Stepwise mutation of an antibody Fv against a bacterial acetyltransferase

The target was an acetyltransferase from Pseudomonadota, possibly a single domain of it: MHIRAAKTNDVVKISELVTSLSHFYLTKSENELPEWFAQTLTHSAFLKRLESHEYSNFIYELDGEIIGYLAMKGNSHLFHLFVSEKHQGKGLSRALWEFATSVCISNTYTLRSSIYAIPVYRKFGFIESDTAGEKDGISFQPMELRV

The starting Fv, with heavy (H:) and light (L:) chains each numbered sequentially, was: VH: EVQLVESGGGLIQPGGSLRLSCAASGLTSDIPGLSWVRQAPGKGLEWVSVISLNGQTKYADSVKGRFTISRDNSKNTLYLQMNSLRAEDTAVYYCARIGLFVPSWGQGTLVTVSS VL: DIQMTQSPSSLSASVGDRVTITCQASQDVSFRLNWYQQKPGKAPKLLIYDADTLHTGVPSRFSGSGSGTDFTFTISSLQPEDIATYYCQQLLRYPRTFGQGTRLEIK

Co-folded model of the target and the binder:
Amino acid sequence: MHIRAAKTNDVVKISELVTSLSHFYLTKSENELPEWFAQTLTHSAFLKRLESHEYSNFIYELDGEIIGYLAMKGNSHLFHLFVSEKHQGKGLSRALWEFATSVCISNTYTLRSSIYAIPVYRKFGFIESDTAGEKDGISFQPMELRV
Amino acid sequence: EVQLVESGGGLIQPGGSLRLSCAASGLTSDIPGLSWVRQAPGKGLEWVSVISLNGQTKYADSVKGRFTISRDNSKNTLYLQMNSLRAEDTAVYYCARIGLFVPSWGQGTLVTVSS
Amino acid sequence: DIQMTQSPSSLSASVGDRVTITCQASQDVSFRLNWYQQKPGKAPKLLIYDADTLHTGVPSRFSGSGSGTDFTFTISSLQPEDIATYYCQQLLRYPRTFGQGTRLEIK
């Protein structure tokens, strides 16, 4: 199986994956992320989540590379989902989600989606749960899945 | 490939108890989301219960309050404690890993509840 | 609970025929629908997951389609070894209910 729980020594490769995707979350007119968002993507933030009992972290590994990463906050909130650009469209986000929900069983799952990822989460069965919002130039769509 | 082997089935009188076991092998890491599914003789499949890696559980209404699913991660073993057994609990009980990438079913263990 | 209704409950067909089985969910289950084959005395075997995706090693004559509440399973050219009972299962909500099954026989 290519999916496993992340370990603390995975932090460098997780950070590399996330950094390689930075162009997806910056607008044309902005050169930097809002501080609240950028702080979630630091090496120390990933390490803290990997060590925390509050988070469950999963990776998709192929040929020694981390090509996907999913973090659950608690048992019900999808906090992060990143899939390498080269491997998008191959069902990896779906595979990570299925693995995560087989570890974290809840009655309702929640997330805040980028506008670009809404179609992906609809295929998981999520529906919009509130109006779209914006914080410091980053648009998001709250969504929920009742199981 | 994950291999699942059930045991503990047998003949029991109504009101009795049995504990089923499911030994899992061939997995190199955590075993997420293990389920019990049953099939009465000549009938269809019925989902019974699931337990997550961290111990969270769900049950079908037909068994809730009488059956308890549990796991021992150190032994890679799943259990189903069945109490207050009824004739309608007569079935082959399968241990199953239901998911996208490594679906596995055991061969089943027969539980017969009859006076 | 989400009820899963299969049609027909049984059918007979000739080798080489196209066979179609349907599964209807009482509520929207998105794409979260599996199809299983079960031969007598054996455990179920996964054929199709997520409504339309063939599991590894499953022959290409098997296919699935649909989303939401209406799903279809097709064998494009029936083979003698396809004698079995077929089940759908929704995986969106708990309990993860099965259809009642469709028994397939060769004429």
């Amino acid at each position: 199986m290519h999916i496993r729980a992340a370990k603390t020594n995975d932090v460098v490769k997780i950070s590399e994956l996330v950094t390689s995707l930075s162009h997806f979350y910056l607008t044309k007119s902005e050169n930097e992320l809002p501080e609240w968002f950028a702080q979630t993507l630091t090496h120390s933030a990933f390490l803290k989540r990997l060590e925390s009992h509050e988070y469950s972290n999963f990776i998709y590994e192929l040929d020694g590379e981390i090509i996907g990463y999913l973090a659950m906050k608690g048992n019900s909130h999808l906090f992060h989902l990143f899939v390498s650009e080269k491997h998008q469209g191959k069902g990896l986000s779906r595979a990570l989600w299925e693995f995560a929900t087989s570890v974290c069983i809840s009655n309702t799952y929640t997330l805040r989606s980028s506008i670009y990822a809404i179609p992906v989460y609809r295929k998981f069965g999520f529906i919009e749960s509130d109006t779209a919002g914006e914080k410091d130039g980053i648009s998001f769509q709250p969504m929920e899945l009742r199981v | 490939e994950v291999q699942l082997v059930e045991s503990g089935g047998g003949l029991i009188q109504p009101g009795g108890s049995l504990r089923l076991s499911c030994a899992a092998s061939g997995l190199t890491s955590d075993i997420p989301g293990l389920s019990w599914v049953r099939q009465a003789p000549g009938k269809g499949l019925e989902w019974v219960s699931v337990i997550s890696l961290n111990g969270q559980t769900k049950y079908a209404d037909s068994v809730k309050g009488r059956f308890t699913i549990s796991r021992d991660n150190s032994k890679n073993t799943l259990y189903l404690q069945m109490n207050s057994l009824r004739a309608e609990d007569t079935a082959v009980y399968y241990c199953a890993r239901i998911g996208l990438f490594v679906p596995s079913w055991g061969q089943g263990t027969l539980v017969t509840v009859s006076s | 609970d989400i009820q899963m209704t299969q049609s027909p409950s049984s059918l007979s067909a000739s080798v080489g025929d196209r066979v179609t089985i349907t599964c209807q969910a009482s509520q929207d289950v998105s794409f979260r629908l599996n199809w299983y084959q079960q031969k007598p005395g054996k455990a179920p075997k996964l054929l199709i997951y997520d409504a339309d995706t063939l599991h590894t090693g499953v022959p290409s004559r098997f296919s699935g389609s649909g989303s939401g509440t209406d799903f279809t399973f097709t064998i494009s050219s029936l083979q003698p070894e396809d004698i079995a009972t077929y089940y759908c299962q929704q995986l969106l909500r708990y309990p993860r209910t099965f259809g009642q099954g469709t028994r397939l026989e060769i004429k």

All structures and changes in binding described here were computational predictions, and none was confirmed by experiment.

When H:Gln56Ser was introduced into CDR-H2 in the first step, the predicted complex with the target was far weaker than that of the starting design. The glutamine had rested against target Ile105 and hydrogen-bonded to its backbone. Serine may have been too short to do either, although the variant yielded no reliable pose in which to check this. The mutation was discarded.

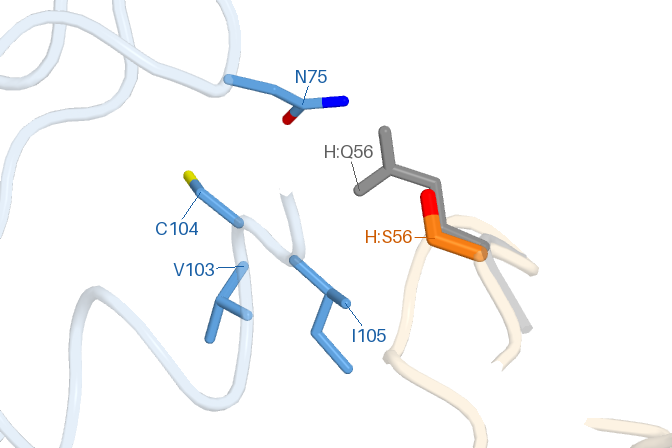
H:Gln56Ser with target Asn75, Val103, Cys104 and Ile105, showing the old side chain in gray, the new one in orange and the target residues in blue. Here and below, any dashes link polar atoms that lie close in one sampled model; the text follows the consensus of the predictions, so the two can differ.

For the L:Arg32Tyr variant, the computed strength of binding shrank sharply. This CDR-L1 arginine had formed a salt bridge with target Glu98 while lying against the like-charged target Arg94. Tyrosine would remove both the repulsion and the salt bridge, so the bridge may have mattered more. The mutant complex could not be modelled with confidence, and arginine stayed.

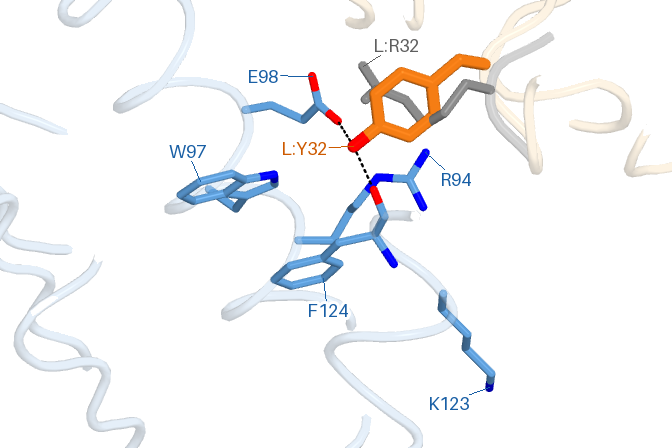
L:Arg32Tyr with target Arg94, Trp97, Glu98, Lys123 and Phe124.

In the third step, H:Asn54Asp pushed predicted binding steeply downward and was rejected. The CDR-H2 asparagine had only grazed target Asn75 and Val103, so its contacts did not explain the loss, and the variant's pose was uncertain. Because aspartate is almost the same shape as asparagine, the negative charge was the most plausible cause.

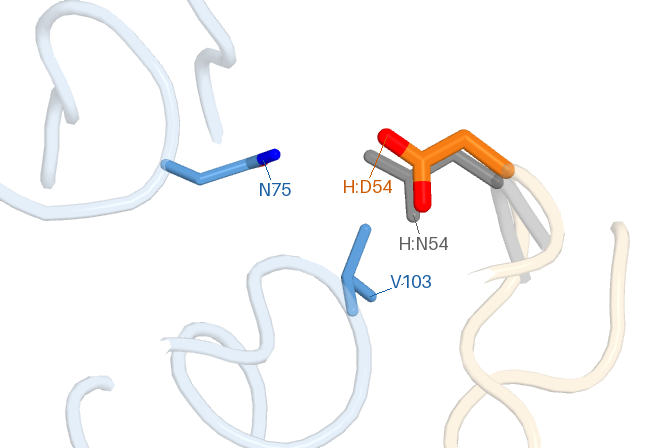
H:Asn54Asp with target Asn75 and Val103.

On the predictions, H:Pro32Arg counted as a heavy loss for binding the target. The CDR-H1 proline had sat against target Phe99 and Ser102, whereas no dependable binding mode emerged with arginine. A long, charged side chain was probably a poor substitute for a compact nonpolar ring that also restrains the backbone. Proline was retained.

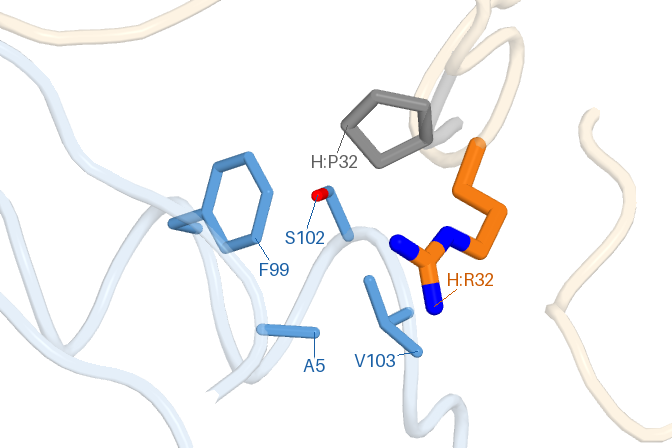
H:Pro32Arg with target Ala5, Phe99, Ser102 and Val103.

The fifth step evaluated L:Asp50Tyr, and the resulting Fv was predicted to bind far more loosely than the best design so far, still the starting one. The CDR-L2 aspartate had formed a salt bridge with target Arg94, which a bulky, neutral tyrosine cannot reproduce. Losing that pairing probably contributed, though the variant could not be placed reliably on the target. It was set aside.

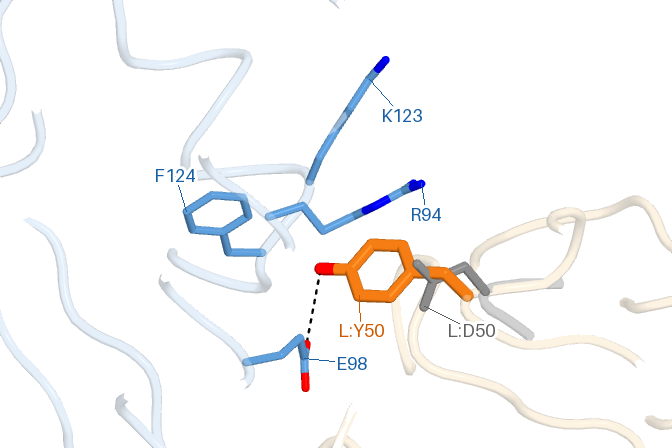
L:Asp50Tyr with target Arg94, Glu98, Lys123 and Phe124.

The expected effect of H:Leu53Phe was that binding became much weaker. The CDR-H2 leucine had packed against target Val103, while the phenylalanine variant gave no trustworthy structure. Both residues are hydrophobic, which suggested that the larger, flat ring fitted poorly. Leucine was kept.

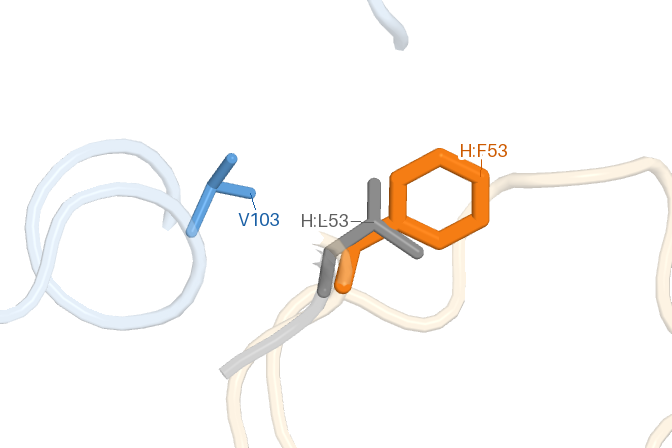
H:Leu53Phe with target Val103.

When H:Leu53Ala was introduced at the same position, the modelled complex was again far weaker, and its geometry was uncertain. Alanine probably could not reach across to target Val103 as leucine had. With both a larger and a smaller nonpolar residue rejected, the site appeared to select for size and shape as well as hydrophobicity.

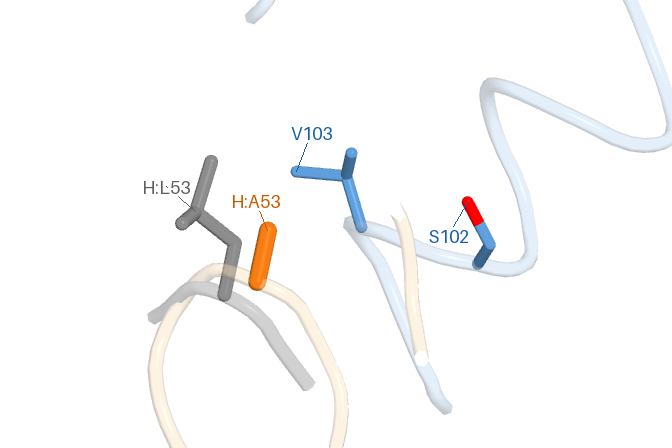
H:Leu53Ala with target Ser102 and Val103.

For the H:Phe101Leu variant, the predicted strength of binding grew. The CDR-H3 phenylalanine had contacted Ile3 on a target strand and Ala95 on a target helix. Leucine preserved these contacts and also reached target Phe99. Its branched, more flexible side chain may have settled into this nonpolar patch better than a rigid ring could. The variant became the best design so far.

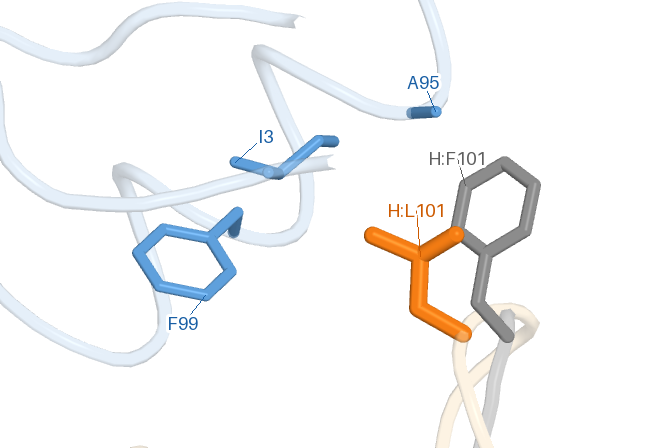
H:Phe101Leu with target Ile3, Ala95 and Phe99.

In the ninth step, H:Gly33Asn pushed computed binding downward from that new level. The CDR-H1 glycine had shared a backbone-to-backbone hydrogen bond with target Ser102. Asparagine still hydrogen-bonded to that serine and packed against it, but CDR-H2 loosened: H:Val50 left target Ile105, H:Leu53 left target Val103, and H:Ser52 lost its hydrogen bond to the backbone of that valine. The added side chain may have wedged the neighbouring loop away from the target, and it was not carried forward.

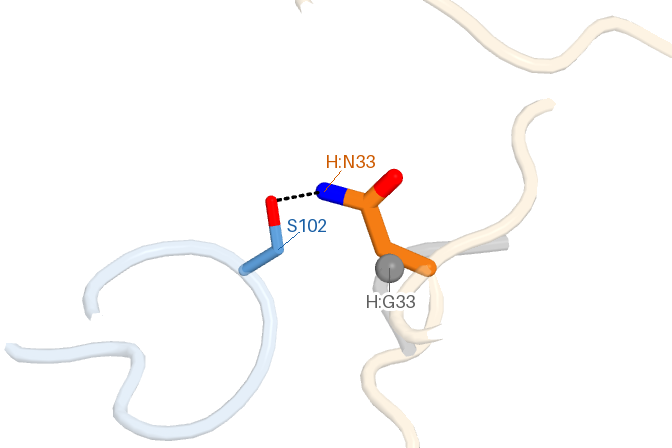
H:Gly33Asn with target Ser102.

L:Tyr94Asn amounted to a major predicted setback for binding the target. The CDR-L3 tyrosine had leaned on Val147 at the end of the target sequence. A small polar amide offers much less packing surface than an aromatic ring, which could account for the result, although no convincing pose was obtained. Tyrosine remained.

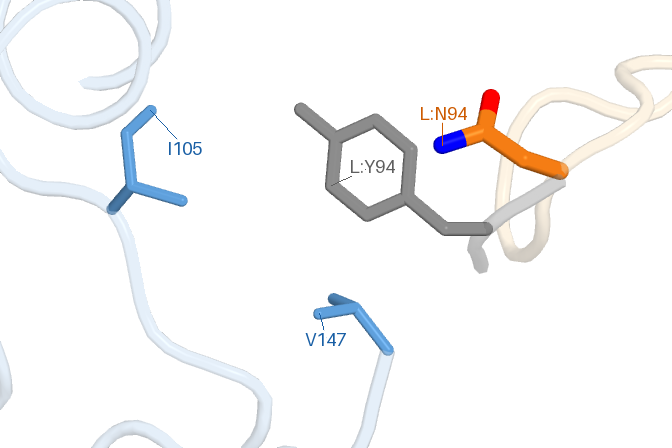
L:Tyr94Asn with target Ile105 and Val147.

The next mutation evaluated was L:Leu92Asn, which gave a far looser predicted binder than the best design so far. This leucine, also in CDR-L3, had made a hydrophobic contact with Leu145 on a target strand. The variant's contacts could not be assigned reliably, but an amide would presumably be costly to bury against a nonpolar partner. The mutation was dropped.

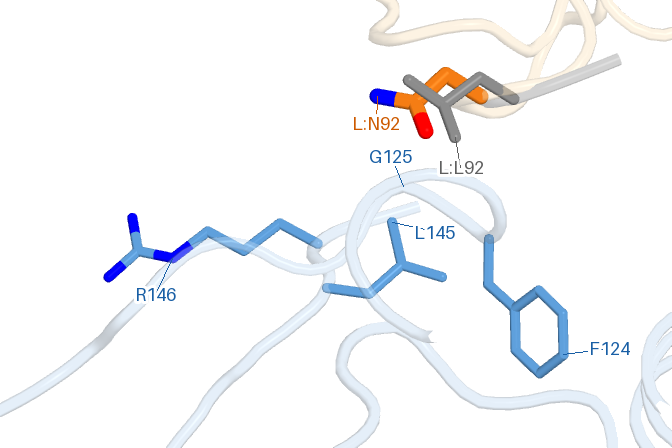
L:Leu92Asn with target Phe124, Gly125, Leu145 and Arg146.

The expected effect of H:Leu100Ile was that binding became stronger. The CDR-H3 leucine had lain against Arg94 and Glu98 on the target helix. Isoleucine kept these contacts, added target Ala95 and formed a backbone hydrogen bond with target Glu98. The adjacent H:Leu101 also gained packing against that glutamate, while H:Gln56 ceased to pack against target Ile105. Branching closer to the backbone may have seated the loop more snugly on the helix. The mutation joined H:Phe101Leu in the best design so far.

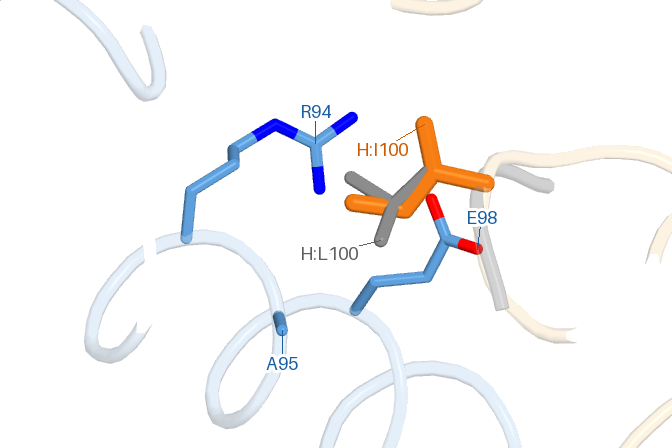
H:Leu100Ile with target Arg94, Ala95 and Glu98.

When H:Ser52Asn was introduced into CDR-H2, the predicted complex was much weaker. Serine had nestled against target Val103 and Ile105, whereas asparagine touched target Ser102 and Ile105. H:Val50 lost contact with target Ile105, and H:Gln56 lost its hydrogen bonds to target Asn75 and the Ile105 backbone. Renewed packing of H:Gln56 against that isoleucine and a new salt bridge from L:Asp52 to target Lys123 did not compensate. The larger residue probably disturbed a closely fitted loop, and serine was kept.

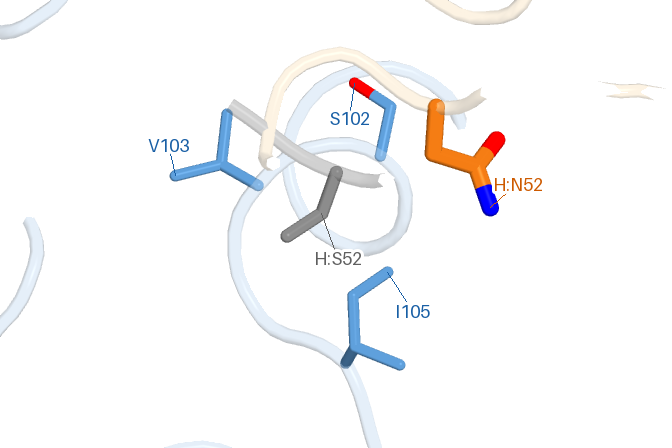
H:Ser52Asn with target Ser102, Val103 and Ile105.

For the H:Asn54Lys variant, the computed strength of binding grew. In the best design so far, the asparagine had come to hydrogen-bond with the backbone of target Val103. Lysine instead packed against that valine and hydrogen-bonded to target Ser56, apparently because its long aliphatic stem could cover the nearer residue while its amine reached farther. Together with the earlier aspartate result, this suggested a preference for length, positive charge or both. The mutation was carried forward.

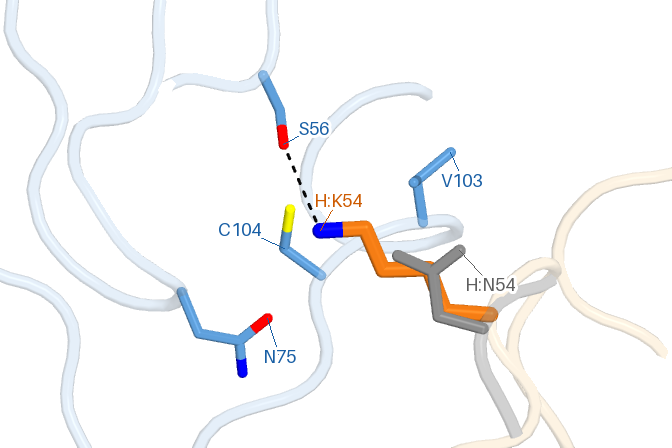
H:Asn54Lys with target Ser56, Asn75, Val103 and Cys104.

In the fifteenth step, H:Gly99Leu pushed predicted binding downward. The CDR-H3 glycine had scarcely met target Glu98, and leucine packed against it. However, H:Leu101 lost its packing against target Glu98 and Phe99, along with its backbone hydrogen bond to the glutamate. New contacts of H:Leu101 with target Tyr60 and of L:Asp50 with target Arg94 did not offset this. The extra bulk seemed to have shifted the loop on the helix, and glycine was retained.

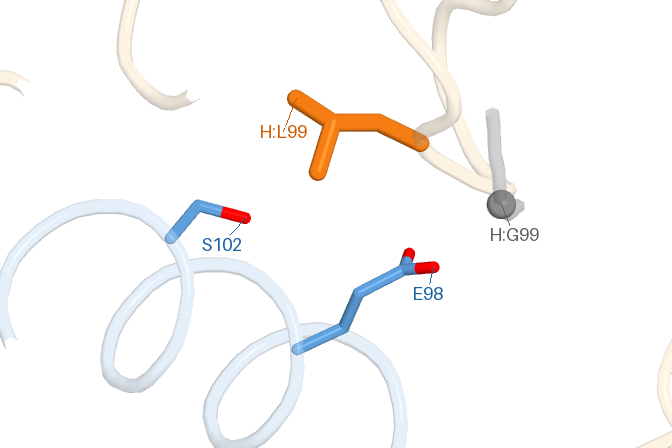
H:Gly99Leu with target Glu98 and Ser102.

The best design overall combined H:Asn54Lys, H:Leu100Ile and H:Phe101Leu. It had a confidently modelled interface and was predicted to bind far better than the starting Fv.

Its sequence was: VH: EVQLVESGGGLIQPGGSLRLSCAASGLTSDIPGLSWVRQAPGKGLEWVSVISLKGQTKYADSVKGRFTISRDNSKNTLYLQMNSLRAEDTAVYYCARIGILVPSWGQGTLVTVSS VL: DIQMTQSPSSLSASVGDRVTITCQASQDVSFRLNWYQQKPGKAPKLLIYDADTLHTGVPSRFSGSGSGTDFTFTISSLQPEDIATYYCQQLLRYPRTFGQGTRLEIK

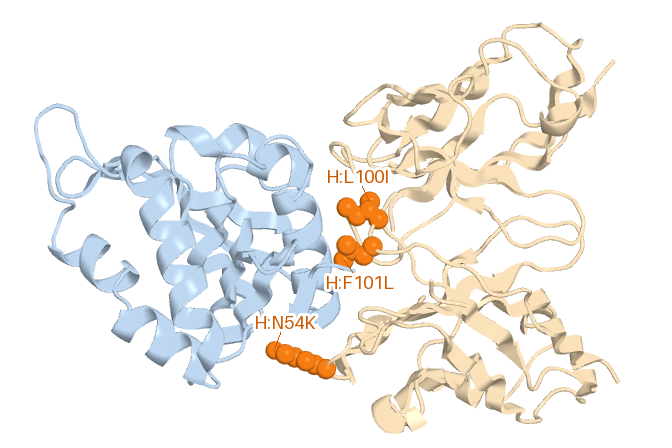
The final complex, with the target in pale blue, the Fv in pale orange and the side chains that differ from the start as orange spheres.

Overall, the predictions favored a binder that gripped the target helix spanning Arg94 to Val103 and the loop following it. In CDR-H3, they preferred branched aliphatic residues, with H:Ile100 against target Arg94, Ala95 and Glu98, and H:Leu101 in the patch formed by target Met1, Ile3, Ala95 and Phe99. Around target Ser102 to Ile105, they favored compact H:Pro32, small H:Ser52 and medium-sized, nonpolar H:Leu53, together with the long hydrogen-bonding side chains of H:Lys54 and H:Gln56. In the light chain, they favored acidic L:Asp50 opposite target Arg94, and the hydrophobic surfaces of L:Leu92 and L:Tyr94 against target Leu145 and Val147. L:Arg32 was preferred to tyrosine, although its salt bridge was absent from the final model, leaving its role uncertain.

The predictions disfavored negative charge at H:54, shortening H:Gln56, exchanging the light chain's charged contacts for tyrosine, and replacing its hydrophobic contacts with asparagine. They also argued against enlarging H:Gly33, H:Ser52 or H:Gly99, where a new local contact came at the expense of packing and hydrogen bonds made by nearby residues.